Nanobody substitutions against bacterial ribosomal protein uL6

On uL6, a protein of the large ribosomal subunit, this nanobody covers a surface formed by helices, a strand and an adjoining loop. Leucines, alanines and a methionine provide nonpolar patches among histidines and charged side chains.

Target sequence: MSRVGKKPIPVPEKTKVSYKDRVLSVQGEKGSLTRSIHPSVELEIEDSLIHIRVETEDRKIRALQGLMRSLVANMVTGVSSGFERVLEINGVGYRADVKGKQIEFNLGYSHPINFDIPDGINVAIDKNNVLRLSGIDKELLGHTAAAIRRLRPPEPYKGKGVKYAEEHIRRKAGKTGTK

Starting nanobody: EVQLLESGGGLVQPGGSLRLSCAASGFTFRQYAMSWVRQAPGKGPEWVSGISAFFDDTYYADSVQGRFTISRDNSKNTLYLQMNSLRAEDTAVYYCARLYRGFFPESGGLLGIDSRGQGTLVTVSS

Here is the predicted structure of the unmutated complex.
């Protein structure tokens, strides 16, 4: 059994949850999210808890239970606290500019790249090319951040490119030929 | 309302080609992974191919690798399956399928399918 899939999900005081016809809706201070729930999974809403239950001990169904629990927990967190992803653009001449519903990236290619910002995602660019993405939908935010990073992933020597802020763990030996 | 409408099926000789289309509406198409699933007469459903959200990474069952090509056009909300070098074993009803948000297309993975269309028949007569 996945213990993660069995732990109930606490619902914050200012967050409202409704579940009808296999559709979960959560509403919090930051907005609302709605999701269809897989038929192999049942939700039970009790006071300030959401319980995730399955009928069988099948390994695939237990994995699905864990996945659905994570997705529901993210909805609750998203509408109450929100999510943020921070990207860093490193490289001489590299930059990003928000232009309406698009980000214009200059990442060393022969022409700029225009990236469409999905509805529900907010983008801010601080000084020093720090790109802050925020939203209440964690899956959408994660996919958006990953798509931006893939435009020019960091190279191994100086780390030029687009990286997650938390990716600064380890750098290879200097590009002057030392490994 | 989620709607998935397949078209492009028909009768074709072995070695021939067909291109299936799936028109999608009622949801934000680019945010969902999509799959093609087929069901031959008297058999259970078989996952054929999948394509990820956003990245358009493609995945294929071993039985169709190298012969079929999945693609999507997010500006037209349309999923495609180009089927080349068709064999009699490819005869089936082909379904366009949407995965639940947060699910990835996986070889042989039917579990994550949220919705599917009514299908389009492909017959490969030997």
């Amino acid at each position: 059994m996945s213990r993660v899939g069995k732990k109930p999900i606490p619902v914050p005081e200012k967050t409202k949850v409704s579940y009808k016809d296999r559709v979960l809706s959560v509403q919090g201070e930051k907005g609302s999210l709605t999701r269809s729930i897989h038929p192999s999974v049942e939700l039970e809403i009790e006071d300030s808890l959401i319980h995730i239950r399955v009928e069988t001990e099948d390994r695939k169904i237990r994995a699905l239970q864990g996945l659905m629990r994570s997705l529901v927990a993210n909805m609750v967190t998203g509408v109450s606290s929100g999510f943020e992803r921070v990207l860093e653009i490193n490289g001489v001449g590299y930059r990003a500019d928000v232009k309406g519903k698009q980000i214009e990236f200059n990442l060393g290619y022969s022409h700029p790249i225009n990236f469409d910002i999905p509805d529900g995602i907010n983008v801010a660019i601080d000084k020093n090319n720090v790109l802050r993405l925020s939203g209440i939908d964690k899956e959408l935010l994660g996919h958006t951040a990953a798509a931006i990073r893939r435009l020019r992933p960091p190279e191994p020597y100086k780390g030029k490119g687009v990286k997650y802020a938390e990716e600064h763990i380890r750098r290879k030996a200097g590009k002057t030929g030392t490994k | 309302e989620v709607q998935l409408l397949e078209s492009g099926g028909g009768l074709v000789q072995p070695g021939g080609s067909l291109r299936l289309s799936c028109a999608a509406s009622g949801f934000t198409f680019r945010q969902y992974a999509m799959s093609w699933v087929r069901q031959a007469p008297g058999k259970g459903p078989e996952w054929v191919s999948g394509i990820s959200a956003f990245f358009d990474d493609t995945y294929y069952a071993d039985s169709v690798q190298g012969r079929f090509t999945i693609s999507r056009d997010n500006s037209k909300n349309t999923l495609y399956l180009q089927m080349n070098s068709l064999r009699a074993e490819d005869t089936a009803v082909y379904y366009c399928a949407r995965l639940y948000r947060g699910f990835f297309p996986e070889s042989g993975g039917l579990l994550g399918i949220d919705s599917r269309g009514q299908g389009t028949l492909v017959t490969v007569s030997s």

Every structure and outcome here is predicted by computer, and nothing is measured. Numbering runs sequentially along each chain and follows no antibody scheme. Each candidate is made from, and compared with, the best design so far, called the template. Substitutions are always in the binder.

Candidate 1 is Y100H+G102Y. In the binder's CDR3 loop, Tyr100 rests against target Ser36 and His38, while Gly102 grazes target Leu71 and Glu139. Which label fits the pair: beneficial, detrimental or neutral?

Result: Detrimental, as predicted. No reliable binding position emerges, so new contacts cannot be read, and neither substitution can be singled out.

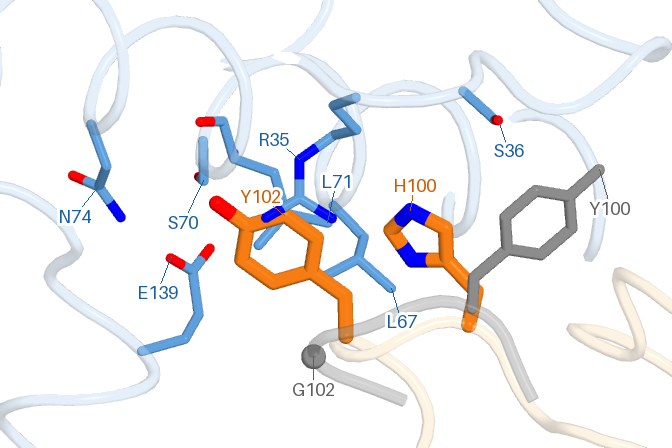
Y100H+G102Y laid onto the template's pose near target Ser36, Leu71 and Glu139, with old side chains gray, new ones orange and target residues blue. Throughout, dashed lines are the polar contacts of just the one model drawn; the description keeps to bonds found in a majority of the models.

Candidate 2 is F54H. Phe54, in CDR2, lies against target Leu140 and His143. Is the substitution likely to harm predicted binding?

Result: Yes, likely harmful. The nanobody's placement becomes uncertain. Histidine is smaller and more polar than phenylalanine, and may cover the leucine less well.

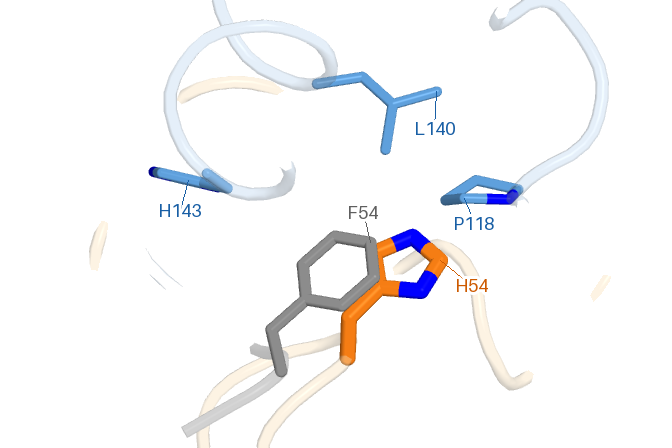
F54H beside target Pro118, Leu140 and His143.

Candidate 3 is Y100I+L111H. Tyr100 touches target Ser36 and His38. Leu111, also in CDR3, meets target Leu64 and makes a backbone hydrogen bond to His38. Does the pair sacrifice predicted binding strength?

Result: Yes, predicted strength is sacrificed, and the complex is poorly defined. Losing either the aromatic ring or the nonpolar leucine could be responsible.

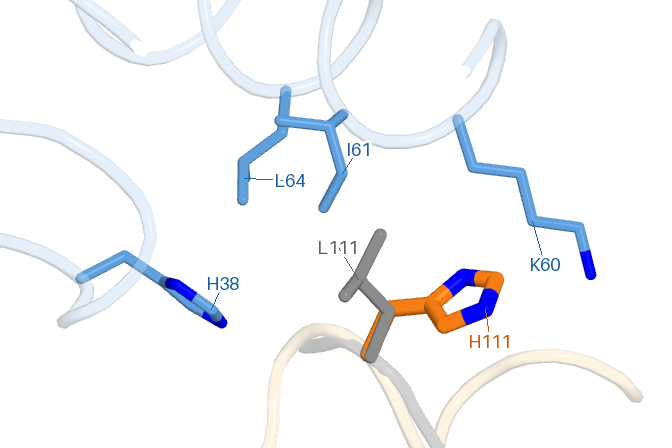
L111H laid onto the template's pose near target His38, Lys60, Ile61 and Leu64.

Candidate 4 is F103Y. Phe103, in CDR3, sits on target Leu64, Leu67 and Met68. How would tyrosine change the modelled engagement?

Result: It weakens modelled engagement, leaving no dependable arrangement. This patch is nonpolar, so the added hydroxyl may lose contact with water without finding a hydrogen-bond partner.

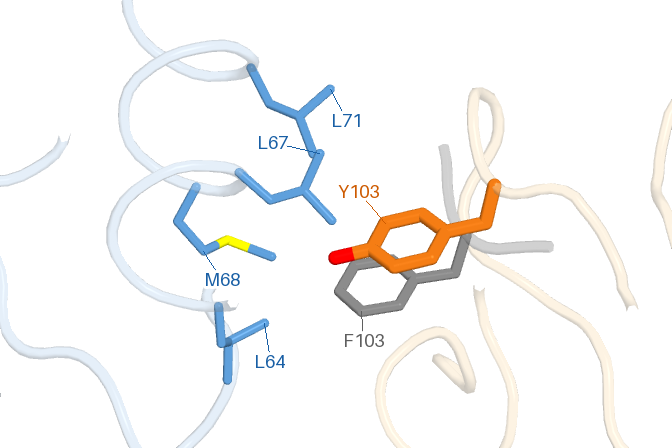
F103Y among target Leu64, Leu67, Met68 and Leu71.

Candidate 5 is R101D+F103Y. Arg101, in CDR3, makes a backbone hydrogen bond to target Arg35 and a salt bridge with target Asp137. Phe103 covers the target's Leu64, Leu67 and Met68. Is the pair beneficial, detrimental or neutral?

Result: Detrimental in the prediction, with the geometry unresolved. Aspartate could repel Asp137, but F103Y already fares worse alone, so the charge reversal's share is unknown.

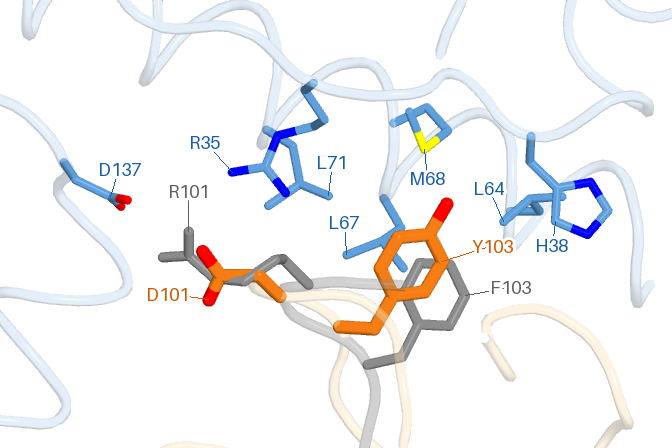
R101D+F103Y with target Arg35, Leu64, Leu67, Met68 and Asp137.

Candidate 6 is Y100F+R101D. Tyr100 contacts target Ser36 and His38, and Arg101 links to target Arg35 and Asp137. Is the pair likely to harm computed binding?

Result: Yes, harm is likely. Without a trustworthy placement, the cause stays open: the missing hydroxyl, the reversed charge or both.

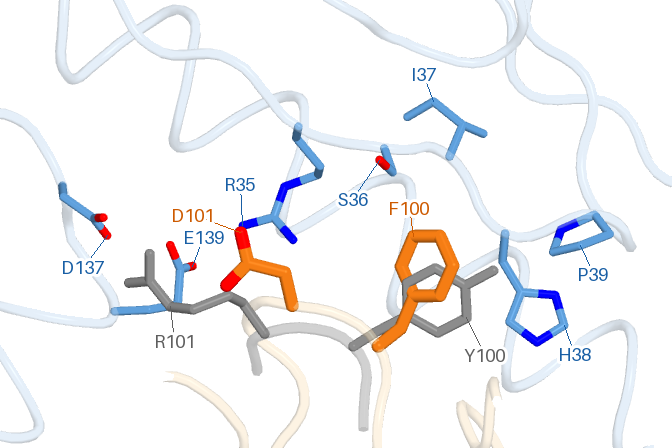
Y100F+R101D near target Arg35, Ser36, His38 and Asp137.

Candidate 7 is F54Y+R101D. Phe54 leans on target Leu140 and His143, while Arg101 bonds with target Arg35 and Asp137. Does the pair give up expected binding strength?

Result: Yes, expected strength falls, and no clear interface emerges. Every candidate carrying R101D fares worse, which fits a useful salt bridge, although none tests it alone.

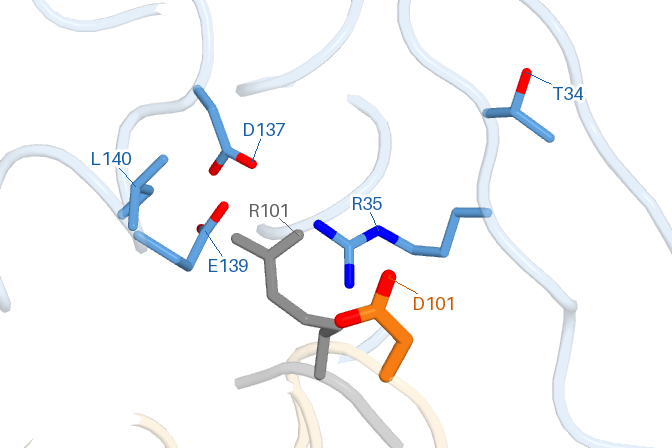
R101D near target Thr34, Arg35, Asp137 and Glu139.

Candidate 8 is F54Y alone, adding a hydroxyl to the ring that meets target Leu140 and His143. How would it change predicted engagement?

Result: It weakens predicted engagement, even with binder Arg101 intact. The binding position is too uncertain to show why, though extra polarity beside Leu140 may be costly in this template.

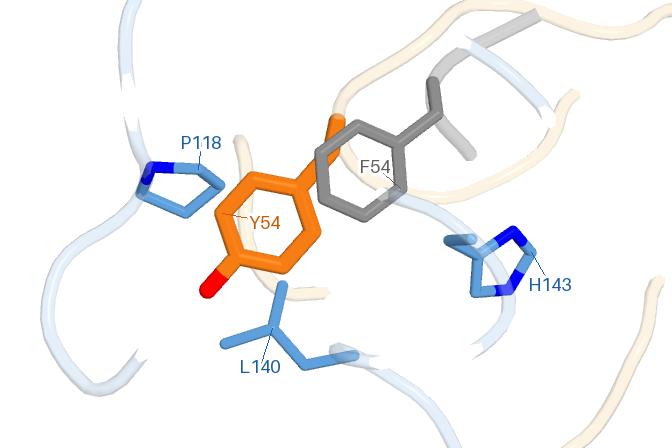
F54Y beside target Pro118, Leu140 and His143.

Candidate 9 is F103Y+F104G. Phe103 touches target Leu64, Leu67 and Met68, whereas its CDR3 neighbor Phe104 has no consistent target contact. Choose a label: beneficial, detrimental or neutral?

Result: Detrimental, as computed, with no convincing fit. Removing the neighboring ring does not rescue F103Y, and its own effect is unknown.

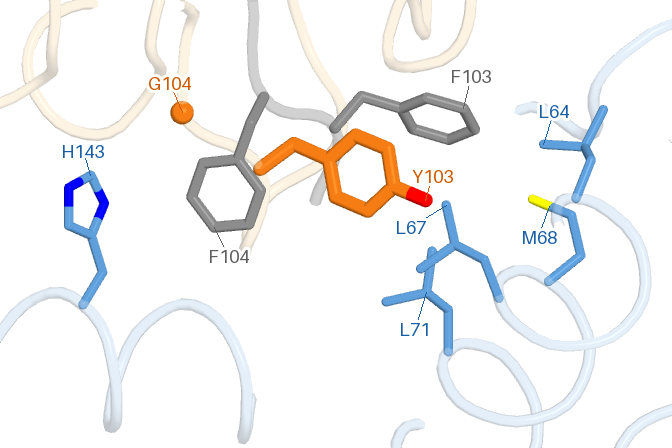
F103Y+F104G with target Leu64, Leu67, Met68 and His143.

Candidate 10 is Y100L, replacing the ring that lies along target Ser36 and His38. Is it likely to harm modelled binding?

Result: Yes, probably harmful. The nanobody cannot be placed reliably. A branched leucine may be a poor replacement for tyrosine's flat ring and hydroxyl against this polar stretch.

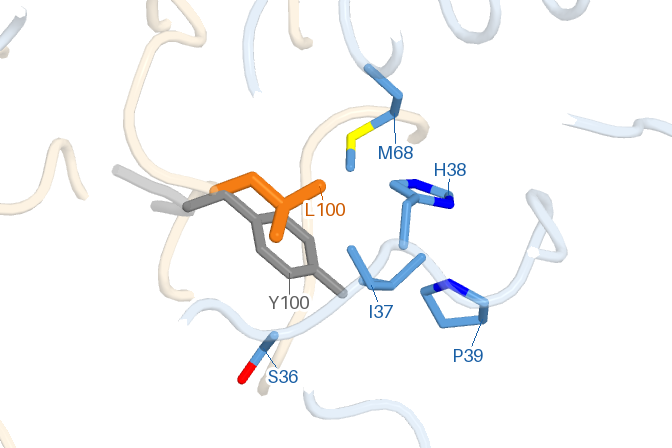
Y100L near target Ser36, Ile37, His38 and Pro39.

Candidate 11 is F54W+G108L. Phe54 contacts target Leu140 and His143, while Gly108, in CDR3, makes no lasting contact. Does the pair sacrifice predicted binding strength?

Result: No, predicted strength improves greatly, and this becomes the template. Trp54 keeps the old contacts and adds a hydrogen bond to His143, while Leu108 reaches target Leu64. Binder Arg101 also comes near the like charge of target Arg35. The larger side chains probably bury more nonpolar surface, but neither can take the credit alone.

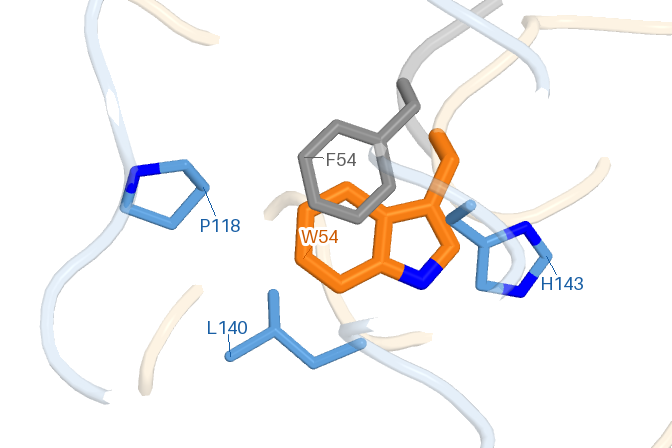
F54W beside target Pro118, Leu140 and His143.

Candidate 12 is L111E. In this template, Leu111 rests on target Lys60 and Ile61 and makes a backbone hydrogen bond to target His38. How would glutamate change computed engagement?

Result: It weakens computed engagement. The backbone bond survives, but the packing is lost and no salt bridge to Lys60 appears. Nonpolar contact seems to matter more here than an opposite charge.

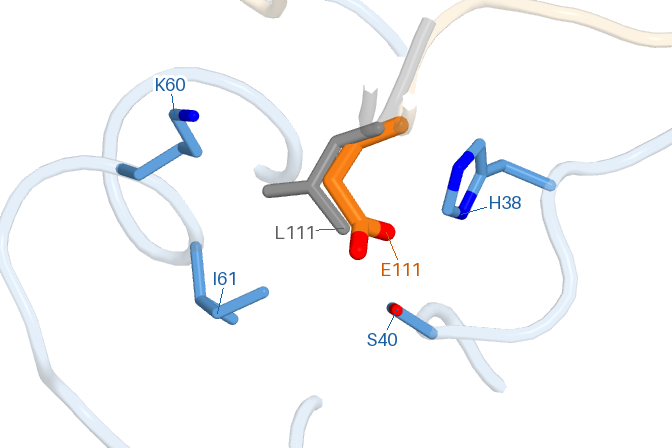
L111E near target His38, Ser40, Lys60 and Ile61.

Candidate 13 is G102D. Gly102 only brushes target Arg35, Leu67, Leu71 and Glu139. Which label applies: beneficial, detrimental or neutral?

Result: Beneficial in the prediction, so G102D joins the template. Asp102 forms a salt bridge with Arg35 and fits against Leu71 and Glu139. These gains apparently outweigh both the nearby negative charge of Glu139 and the loss of binder Arg101's salt bridge to target Asp137.

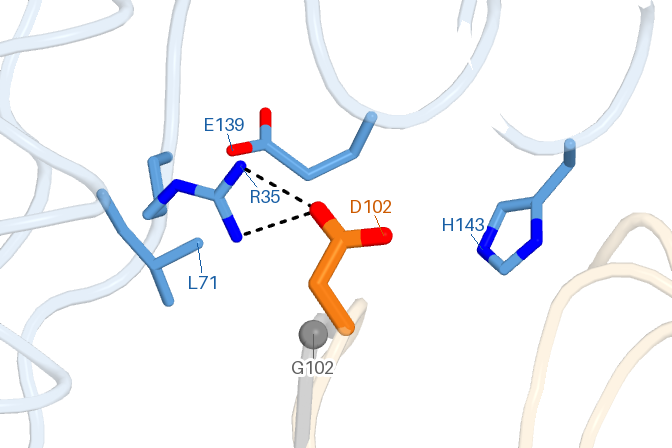
G102D among target Arg35, Leu71, Glu139 and His143.

Candidate 14 is W54Y. Trp54 now lies against target Leu140 and His143 without the hydrogen bond. Is tyrosine likely to harm predicted binding?

Result: No, likely neutral, and the template keeps Trp54. Tyr54 retains the His143 contact but loses Leu140. Since tyrosine is unfavorable here in the starting design, the added CDR3 contacts may make this position more forgiving.

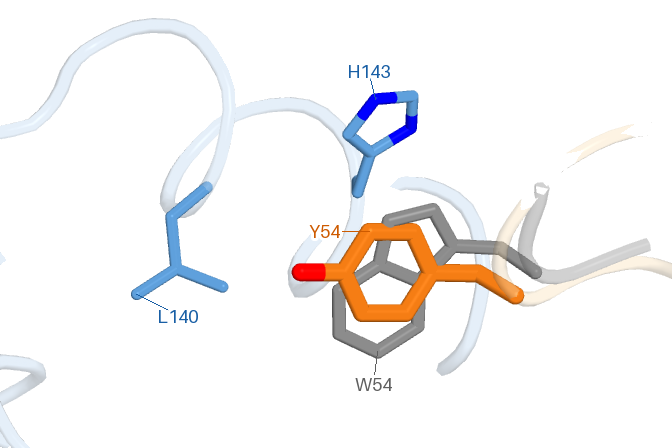
W54Y beside target Leu140 and His143.

Candidate 15 is F55Y. Phe55, in CDR2, covers target Ala146, Ala147 and Arg150. Does the substitution sacrifice expected binding strength?

Result: No, expected strength is roughly preserved, and Phe55 stays. Tyr55 keeps Ala146 and Arg150 and trades Ala147 for target His143, suggesting that either ring can cover this helix.

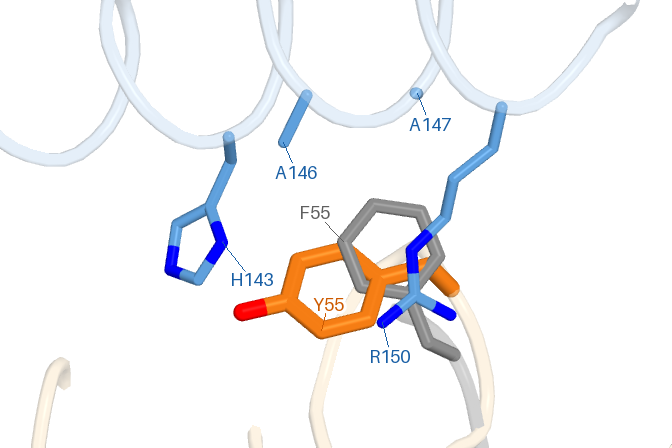
F55Y against target His143, Ala146, Ala147 and Arg150.

The best design overall is candidate 13, which carries F54W+G102D+G108L and ranks far above the start in predicted binding.

Its sequence: EVQLLESGGGLVQPGGSLRLSCAASGFTFRQYAMSWVRQAPGKGPEWVSGISAWFDDTYYADSVQGRFTISRDNSKNTLYLQMNSLRAEDTAVYYCARLYRDFFPESLGLLGIDSRGQGTLVTVSS

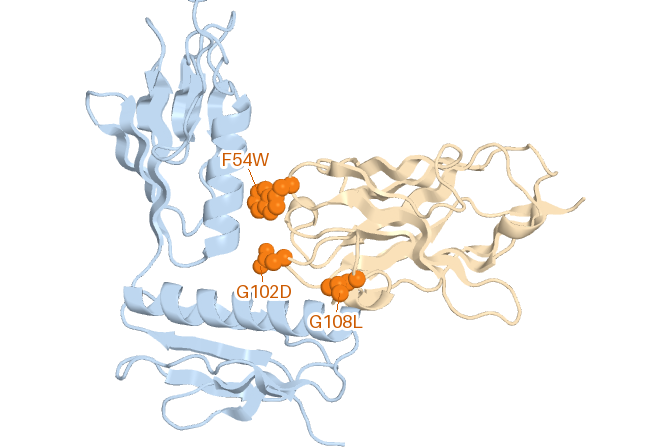
The final complex, with the target pale blue, the binder pale orange and the side chains from F54W+G102D+G108L as orange spheres.

The predictions favor a CDR3 that brings nonpolar side chains to the target's helical surface: Phe103 on Leu64, Leu67 and Met68, Leu108 on Ala63 and Leu64, and Leu111 on Lys60 and Ile61. Along the strand and loop, they favor Tyr100 against target His38 and an acidic Asp102 paired with target Arg35, while binder Arg101 hydrogen-bonds to target Thr34 and Arg35.

In CDR2, they favor aromatic rings: Trp54 over target Leu140 and His143, and Phe55 over target Ala146, Ala147 and Arg150. The best design tolerates tyrosine at either position. Substitutions to avoid, each predicted to be worse alone in the template tested, are Y100L, F103Y and L111E, along with F54H and F54Y in the starting design.